Redesigning a minibinder for a glycosyl transferase domain

The target is a glycosyl transferase family 1 domain-containing protein from the Microgenomates group.

Target sequence: MKDNYFLYVGNAYPHKNVQLLIRAAREAHARVIYVGKNDYFYQKLGVVPRTVSDAELTRLYKNADALVFPSLMEGFGLPAIEALRQGCPVIVSDIPVFHELLGESAIYVNPHDSHELARILASEIDKPKKLVKTYSWSKMARETLSIYEACNRVRSGE

Starting binder sequence: SPPFSDEPLTPDELARLKDVWLKAANSGNPELQRAMRRALYAAADAAEKGDPSAVEFIRFYRENFT

Folding the sequences together gives this model.
């Protein structure tokens, strides 16, 4: 018997829209592993998330049928990027930040349509197209520090 | 001005970078937000490849922002 699962990574705050995934997974008879801290919102949803090591999280990404990340809004979207780097398909909300980040590398779903999501979870999901760009960590970190310091200089009454 | 260095991040630079996230993640400054996103994505890539400062930064990010 194959041990198939979908993956969710993060907290369960309302804007993460985890209830949509729960409803879609139930309709599709799909198993979902939730990774995160067991907060008030997870308890309210009746879901017990796993706390896992970095190594286990990498393994979970590599073996999942897809990461599902149906947020109504996001600033950074780190789990989607991490999943793609591990060759894990990503199913994300059709919102501007995910189009900016992921382009053609993601499957997009209406974050208000649990039936559409359920149909996707029940389908065969192809391996994702590769992300195109990489950046030097040291350079990007230093650029970020430089921009932040420039912002502070302007606010300090230059 | 010379381009930004590829040398490994120092502990002081990493601490300062964490402080940027704590103070400015919700600042609303589009230029800073784009830079922070790129740095975070670069951190994710470097952490997968075993860069110690990137591993530490990604762990910090997950603990505070997810």
């Amino acid at each position: 018997m194959k041990d198939n699962y979908f993956l969710y990574v993060g907290n369960a705050y309302p804007h993460k829209n985890v209830q949509l995934l729960i409803r879609a997974a139930r309709e599709a008879h799909a198993r979902v592993i939730y990774v995160g801290k067991n907060d008030y919102f997870y308890q309210k949803l009746g879901v017990v998330p796993r706390t896992v090591s970095d190594a286990e999280l990498t393994r979970l990404y590599k073996n999942a049928d897809a990461l599902v990340f149906p947020s109504l809004m996001e600033g950074f979207g780190l789990p989607a990027i991490e999943a793609l780097r591990q060759g894990c398909p990503v199913i994300v909300s059709d919102i501007p930040v995910f189009h900016e980040l992921l382009g053609e590398s993601a499957i997009y779903v209406n974050p208000h349509d649990s039936h559409e999501l359920a149909r996707i979870l029940a389908s065969e999901i192809d391996k994702p197209k590769k992300l195109v760009k990489t950046y030097s960590w040291s350079k990007m970190a230093r650029e970020t520090l430089s921009i932040y310091e420039a912002c502070n200089r302007v606010r300090s009454g230059e | 001005s010379p381009p930004f260095s590829d040398e490994p991040l120092t502990p002081d630079e990493l601490a300062r970078l964490k402080d940027v996230w704590l103070k400015a993640a919700n600042s609303g400054n589009p230029e800073l937000q784009r830079a922070m996103r790129r740095a975070l994505y670069a951190a994710a890539d470097a952490a997968e490849k075993g860069d110690p400062s990137a591993v530490e930064f990604i762990r910090f990010y997950r603990e505070n922002f997810t």

All structures and binding effects described here are computed predictions, not laboratory measurements.

1. Q: What happens with arginine in place of Asp6 and lysine in place of Glu7, in the binder's N-terminal loop? A: Predicted affinity hardly moves, so the starting binder remains the template, the design on which the next substitutions are made. Asp6 rests against target Lys139, whereas Arg6 makes a backbone hydrogen bond to target Ser138. Lys7 keeps the backbone bond to target Arg142 but loses the one to Ser138. Backbone bonds need no particular side chain, which may explain why reversing both charges is tolerated.

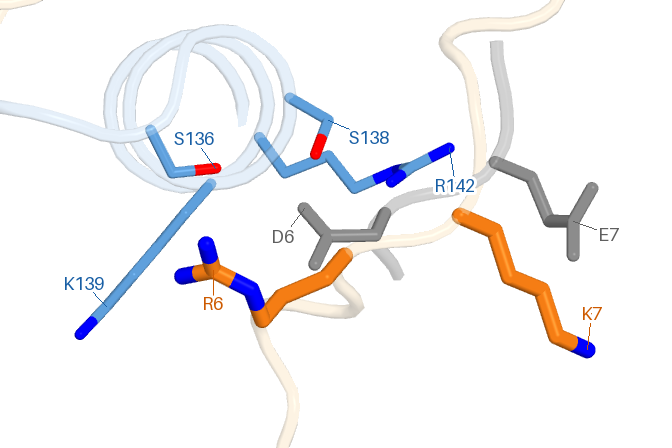
Arg6 and Lys7 with target Ser136, Ser138, Lys139 and Arg142; in the close-ups, old side chains are gray, new ones orange and target residues blue. Only one of the repeated predictions is pictured each time, with dashes for its possible hydrogen bonds; the text goes by what most predictions agree on, which may be fewer bonds.

2. Q: How does the binder fare with isoleucine in place of Leu17, in helix 1, and lysine in place of Leu40, in helix 2? A: The pair is predicted to impair binding and is dropped. Ile17 still meets target Ala141, Thr144 and Leu145 but no longer reaches Trp137. Lys40 stays against target Phe76 and hydrogen-bonds to its backbone, while binder Arg37 loses touch with that ring. Either the lost packing or a charge on a hydrophobic patch could be responsible.

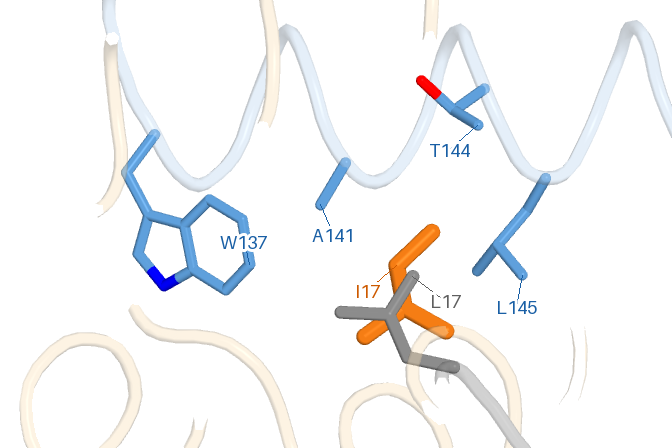
Isoleucine in place of Leu17, with target Trp137, Ala141, Thr144 and Leu145.

3. Q: What about phenylalanine in place of Leu9, in the N-terminal loop, and aspartate in place of Glu63, in helix 3? A: The predicted effect is neutral, and the template stays. Phe9 covers the same target residues as leucine: Trp137, Ser138, Ala141 and Arg142. Position 63 has no lasting target contact with either acid. The larger ring seems to fit without finding anything new to hold.

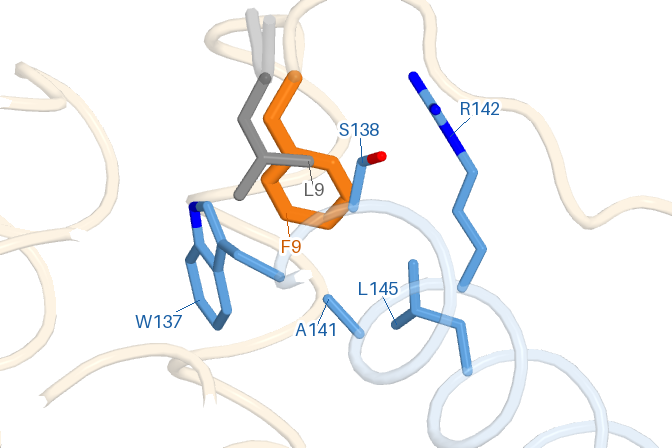
Phenylalanine in place of Leu9, with target Trp137, Ser138, Ala141, Arg142 and Leu145.

4. Q: What comes of lysine in place of Arg37, in helix 2, and valine in place of Ile58, in helix 3? A: Predicted affinity falls, and neither is kept. Arg37 hydrogen-bonds to the backbone of target Gly75. Lys37 lies along target Gly75, Phe76, Val97 and Leu101 without that bond. Valine, a carbon shorter than isoleucine, gives up the contact with target Leu78. Both substitutions preserve the residue's general character, but reach and geometry may matter at either site.

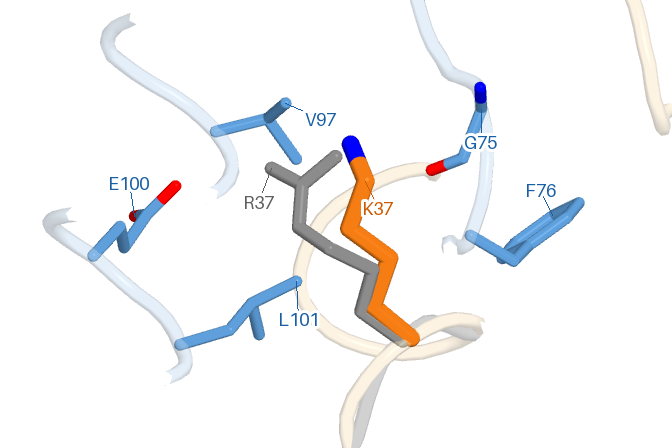
Lysine in place of Arg37, with target Gly75, Phe76, Val97, Glu100 and Leu101.

5. Q: What does threonine in place of Asp6 do alongside leucine in place of Glu13, in helix 1? A: Predicted binding is about the same, so the template stands. Thr6 has no stable target partner. Leu13 keeps the contact with target Leu145 but cannot form glutamate's salt bridge to Arg142. Binder Phe4 also slips away from target Lys139, Arg142 and Glu143. These interactions appear to contribute little.

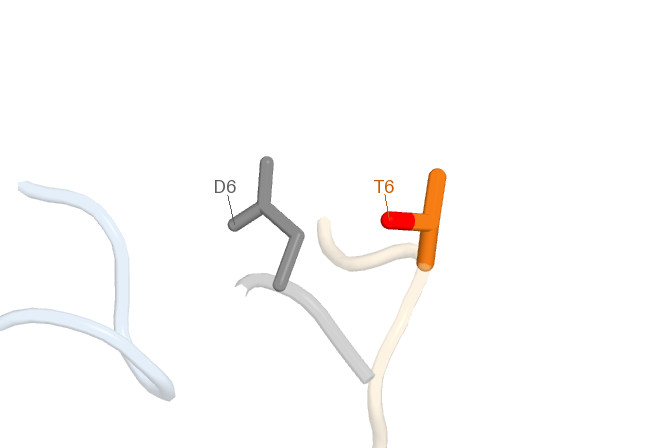
Threonine in place of Asp6, with the old binder laid onto the new pose and no target residue near enough to draw.

6. Q: And aspartate in place of both Phe4, near the N-terminus, and Ser53, in helix 3? A: The pair is expected neither to help nor to hurt, and it is not adopted. Phe4 lies across target Lys139, Arg142, Glu143 and Ser146, all of which Asp4 abandons. Asp53 only grazes target Trp137, to which serine forms a hydrogen bond. Shedding these contacts at no clear cost suggests that the main grip lies elsewhere.

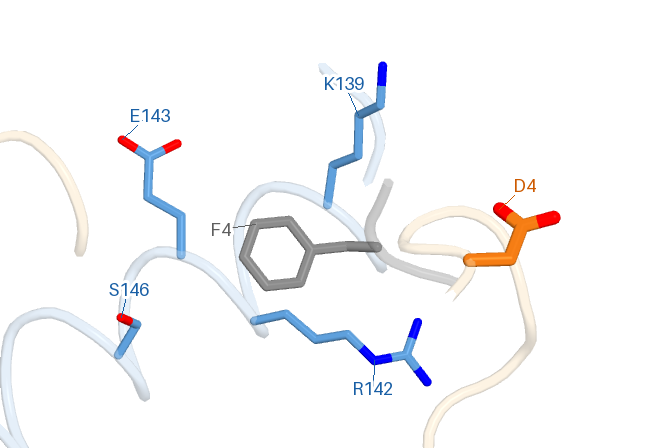
Aspartate in place of Phe4, with target Lys139, Arg142, Glu143 and Ser146.

7. Q: What follows from glycine in place of Ala42, in helix 2, and leucine in place of Thr66, at the C-terminus? A: This design is predicted to stabilize the complex and becomes the template. Thr66 merely brushes target Asn11, while Leu66 settles against Pro79, a suitable nonpolar partner. Ala42 sits against target Tyr135, Trp137 and Met140, but Gly42 only skims the two aromatics. Binder Glu48 gains contact with target Arg85. Leucine may add an anchor, or removing the methyl may let the helix seat better; the pair cannot separate these explanations.

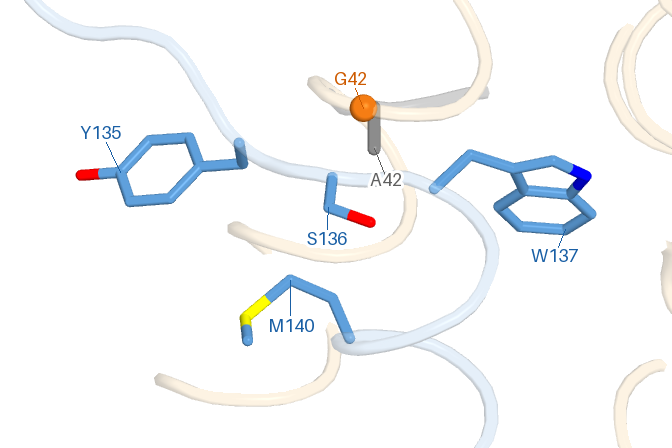
Glycine in place of Ala42, with target Tyr135, Ser136, Trp137 and Met140.

8. Q: How about alanine in place of Gly42 and phenylalanine in place of Leu66? A: The predicted effect is negative, so Gly42 and Leu66 stay. Ala42 regains its contacts with target Tyr135, Trp137 and Met140. Phe66 leaves target Pro79 for Val9 and a backbone hydrogen bond to Asn11. Binder Tyr41 shifts too, losing target Leu101 and engaging Arg85, Leu131 and Lys133. The added contacts do not pay off, though with both positions changed, neither can take the blame alone.

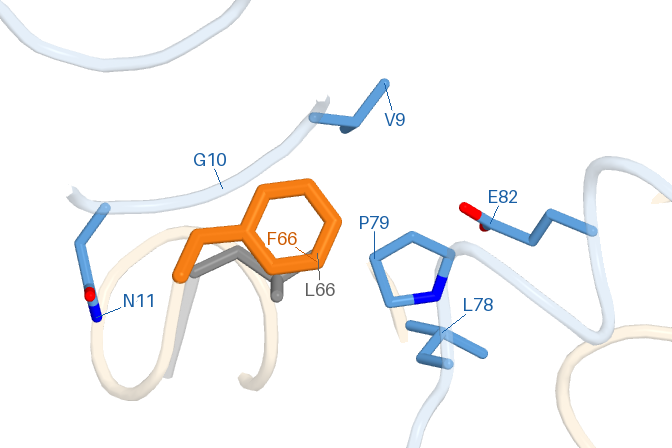
Phenylalanine in place of Leu66, with target Val9, Gly10, Asn11, Leu78, Pro79 and Glu82.

9. Q: What is the effect of glutamine in place of Tyr41, in helix 2, and phenylalanine in place of Tyr61, in helix 3? A: Predicted affinity rises, and both substitutions enter the template. Gln41 keeps tyrosine's contacts with target Ile81, Leu101 and Tyr135 but lacks its hydrogen bond to the Phe76 backbone. Phe61 meets target Phe76 and Leu78, just as Tyr61 does. The contacts alone do not explain the gain. Perhaps the slimmer glutamine fits more easily, or the hydrophobic patch prefers a ring without a hydroxyl.

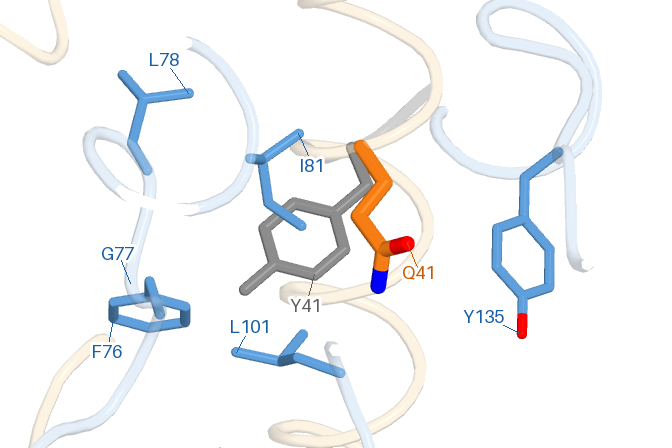
Glutamine in place of Tyr41, with target Phe76, Gly77, Leu78, Ile81, Leu101 and Tyr135.

10. Q: What happens with alanine in place of Glu7 and glutamate in place of Asp51, in the loop before helix 3? A: No real change in binding is predicted, and the template is unaltered. Ala7 preserves the backbone hydrogen bonds to target Ser138 and Arg142, so the glutamate side chain looks dispensable. Either acid at position 51 makes only glancing contact with target Trp137.

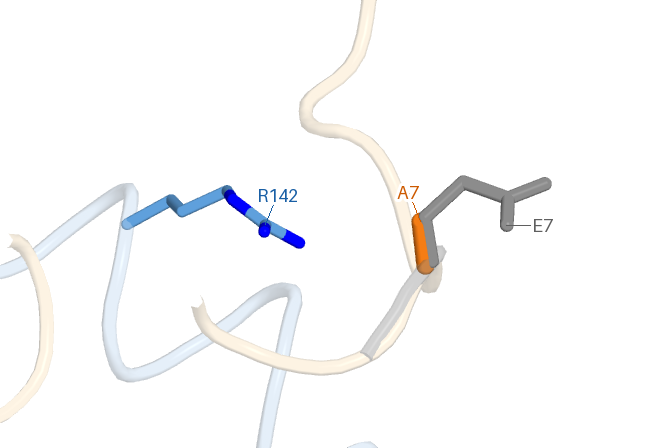
Alanine in place of Glu7, with target Arg142.

11. Q: What about valine in place of both Ala24, in helix 1, and Phe61? A: Predicted affinity holds level, and neither valine is carried forward. Val24 rests on target Tyr148, as alanine does. Val61 keeps target Leu78 but falls short of Phe76. An aromatic ring therefore seems optional at position 61, unless the larger residue at 24 offsets its loss.

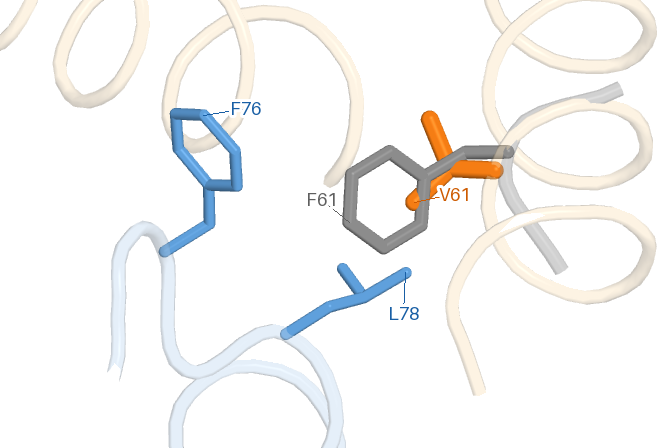
Valine in place of Phe61, with target Phe76 and Leu78.

12. Q: What do glutamate in place of Pro3 and tyrosine in place of Phe4 do at the N-terminus? A: They leave predicted binding much as it is and are set aside. Pro3 has no regular partner, whereas Glu3 forms a salt bridge with target Lys139. Tyr4 keeps phenylalanine's contacts with target Lys139, Arg142, Glu143 and Ser146. A salt bridge on a chain end may be worth little because water competes for both charges.

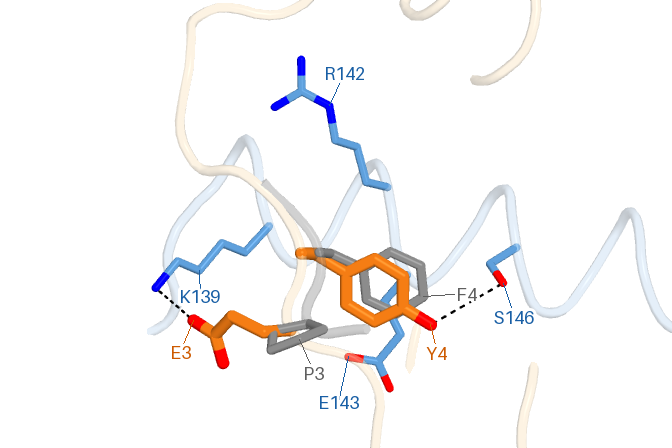
Glu3 and Tyr4 with target Lys139, Arg142, Glu143 and Ser146.

13. Q: And tyrosine in place of Phe4 combined with alanine in place of Glu7? A: The predicted effect is negligible, so the template stays. Tyr4 adds a hydrogen bond to target Ser146, Ala7 retains its backbone bonds, and binder Leu9 loses contact with target Ser138. With aspartate and tyrosine both tolerated, position 4 appears to have little influence.

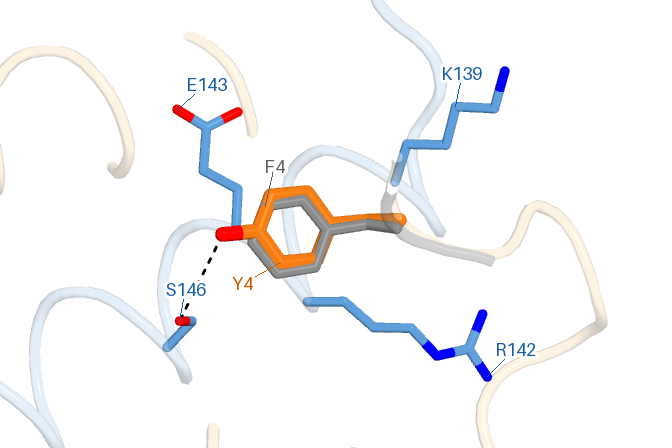
Tyrosine in place of Phe4, with target Lys139, Arg142, Glu143 and Ser146.

14. Q: How does helix 2 respond to tyrosine in place of both Glu31 and Leu40? A: This design is predicted to destabilize the complex severely and is discarded. Tyr31 scarcely reaches target Ile147, which Glu31 lies against. Leu40 contacts target Phe76 and Leu78, while Tyr40 keeps Leu78 but trades Phe76 for Ile81. Binder Ile58 also loses target Leu78. The bulky ring at 40 plausibly disrupts this hydrophobic cluster, although Tyr31 may share the cost.

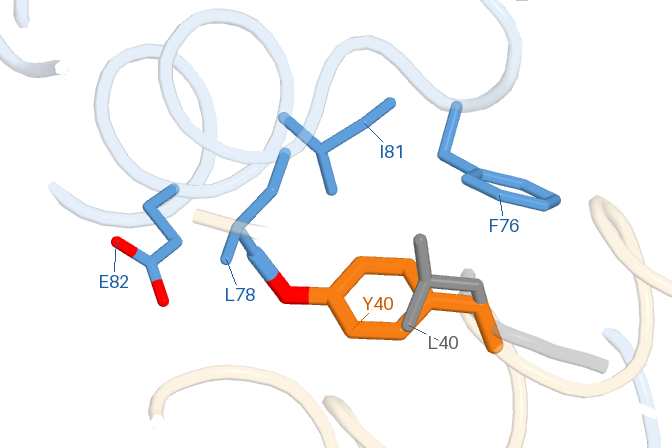
Tyrosine in place of Leu40, with target Phe76, Leu78, Ile81 and Glu82.

15. Q: What comes of glycine in place of Asp6 and valine in place of Ala39, in helix 2? A: Modelled affinity is essentially unchanged, and the template stands. Ala39 touches target Met140, and Val39 extends to Trp137 and Thr144 as well. Gly6 loses target Lys139 and only brushes Ser138, while binder Phe4 sheds most of its contacts. There appears to be room for a slightly larger nonpolar group at 39.

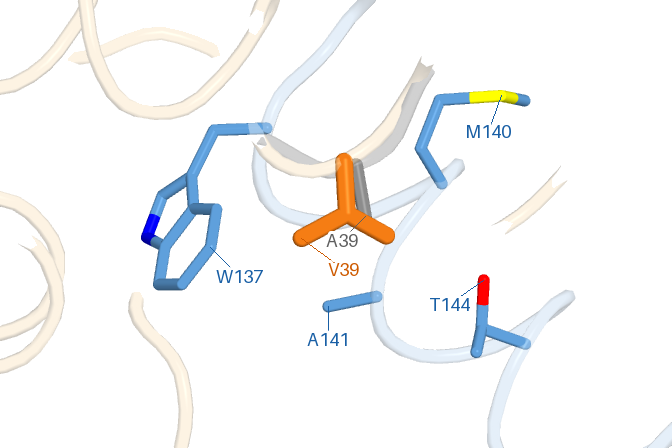
Valine in place of Ala39, with target Trp137, Met140, Ala141 and Thr144.

16. Q: What follows from aspartate in place of Ala39 and tryptophan in place of Ala54, in helix 3? A: Predicted affinity falls sharply, and the pair is rejected. The modelled complex is too uncertain for its contacts to be read. In the template, these alanines face target Met140 and Trp137, respectively. Burying a charge at 39, forcing a large ring in at 54, or both could prevent a close fit.

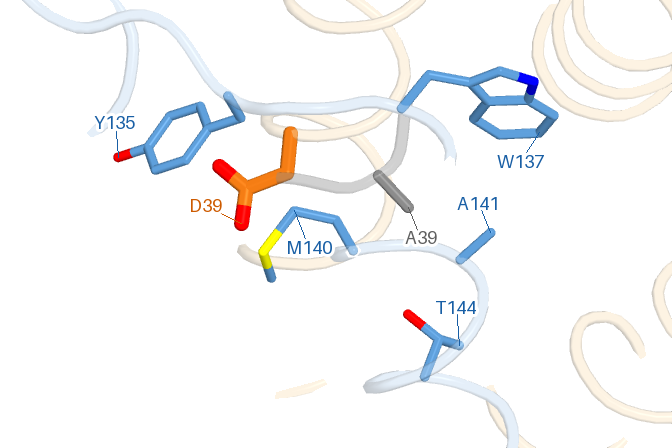
Aspartate in place of Ala39, laid onto the template's pose, with target Tyr135, Trp137, Met140, Ala141 and Thr144.

17. Q: What about phenylalanine in place of Arg38, in helix 2, and tyrosine in place of Phe57, in helix 3? A: The pair is expected to hurt binding and is not kept. Phe38 retains target Tyr135 and Met140 and adds Glu100, with which binder Arg34 now forms a salt bridge. Tyr57 stays on target Trp137. However, binder Leu9, Ala25 and Gln41 lose target Ser138, Phe76 and Leu101, respectively. Those losses might reflect poorer seating, but the contacts give no clear cause.

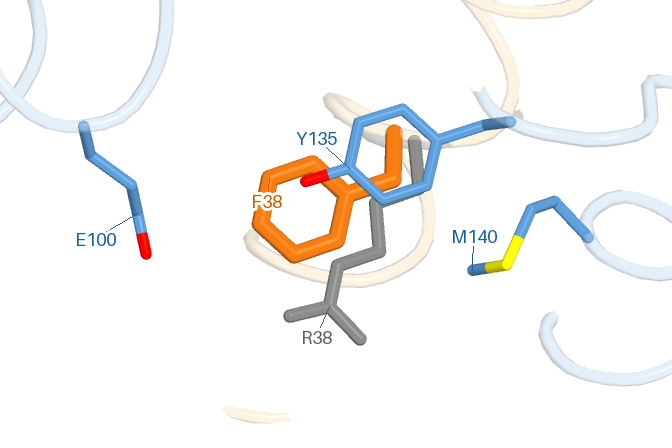
Phenylalanine in place of Arg38, with target Glu100, Tyr135 and Met140.

18. Q: What happens in helix 2 with methionine in place of Gln33 and isoleucine in place of Leu40? A: The predicted effect is neutral, leaving the template as it is. Met33 lies against target Phe76, which glutamine only grazes, and binder Trp21 picks up target Thr144. Ile40 keeps both Phe76 and Leu78. Set beside the lysine and tyrosine designs, this suggests that position 40 suits an aliphatic side chain of leucine's size.

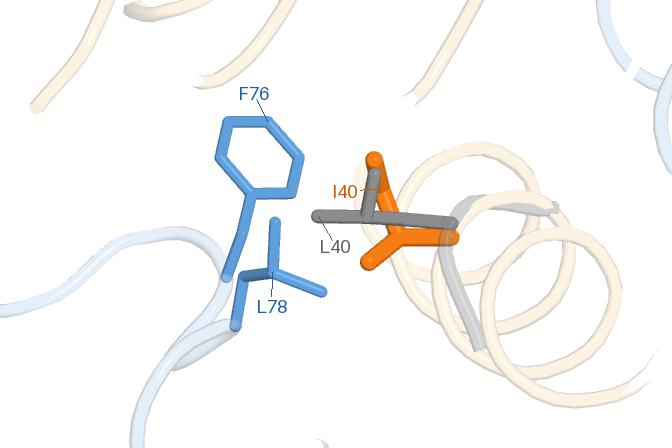
Isoleucine in place of Leu40, with target Phe76 and Leu78.

19. Q: How does the binder fare with phenylalanine in place of Ala39 and isoleucine in place of Ala54? A: The design is predicted to impair binding and is dropped. Phe39 reaches target Trp137 and Ala141 as well as Met140, and Ile54 stays on Trp137. Despite some new contacts elsewhere, binder Leu17 loses Trp137, and binder Ala35 loses its backbone hydrogen bond to target Thr144. Since valine is tolerated at 39, the greater bulk here, at either position, may wedge neighboring contacts apart.

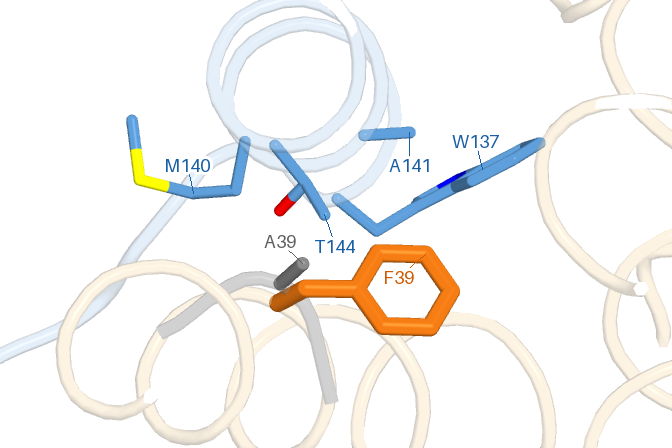
Phenylalanine in place of Ala39, with target Trp137, Met140, Ala141 and Thr144.

The best design overall is design 9, which carries Gln41, Gly42, Phe61 and Leu66. Its modelled interface is confident, and it is predicted to bind far better than the starting binder.

Final binder sequence: SPPFSDEPLTPDELARLKDVWLKAANSGNPELQRAMRRALQGAADAAEKGDPSAVEFIRFFRENFL

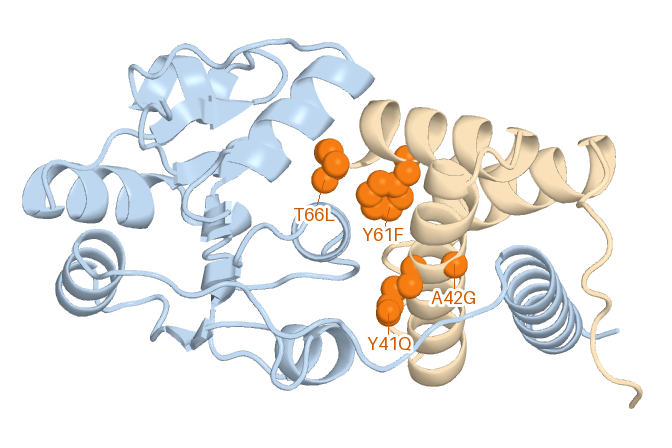
The final complex, with the target pale blue, the binder pale orange and the side chains that differ from the start as orange spheres.

The predictions favor a binder that fits closely over two largely hydrophobic patches. At target Phe76, Leu78 and Pro79, they favor leucine or isoleucine at binder position 40, Ile58, a nonpolar residue at 61 and Leu66. Nearby, Arg37 bonds to the backbone of target Gly75, and Gln41 lies against target Ile81 and Leu101. Around target Trp137, Met140 and Thr144, they favor Leu17, Arg38, Phe57 and small side chains: alanine or valine at 39, glycine at 42 and alanine at 54. Because the substitutions come in pairs, each individual preference remains an inference.

The predictions argue against charge or large rings at binder positions 39 and 40, extra bulk at 54, and shortening Arg37 and Ile58 together. The N-terminal loop accepts varied side chains, and added salt bridges or hydrogen bonds there bring no clear predicted gain. What the models favor is a snug, uncrowded fit on the two patches.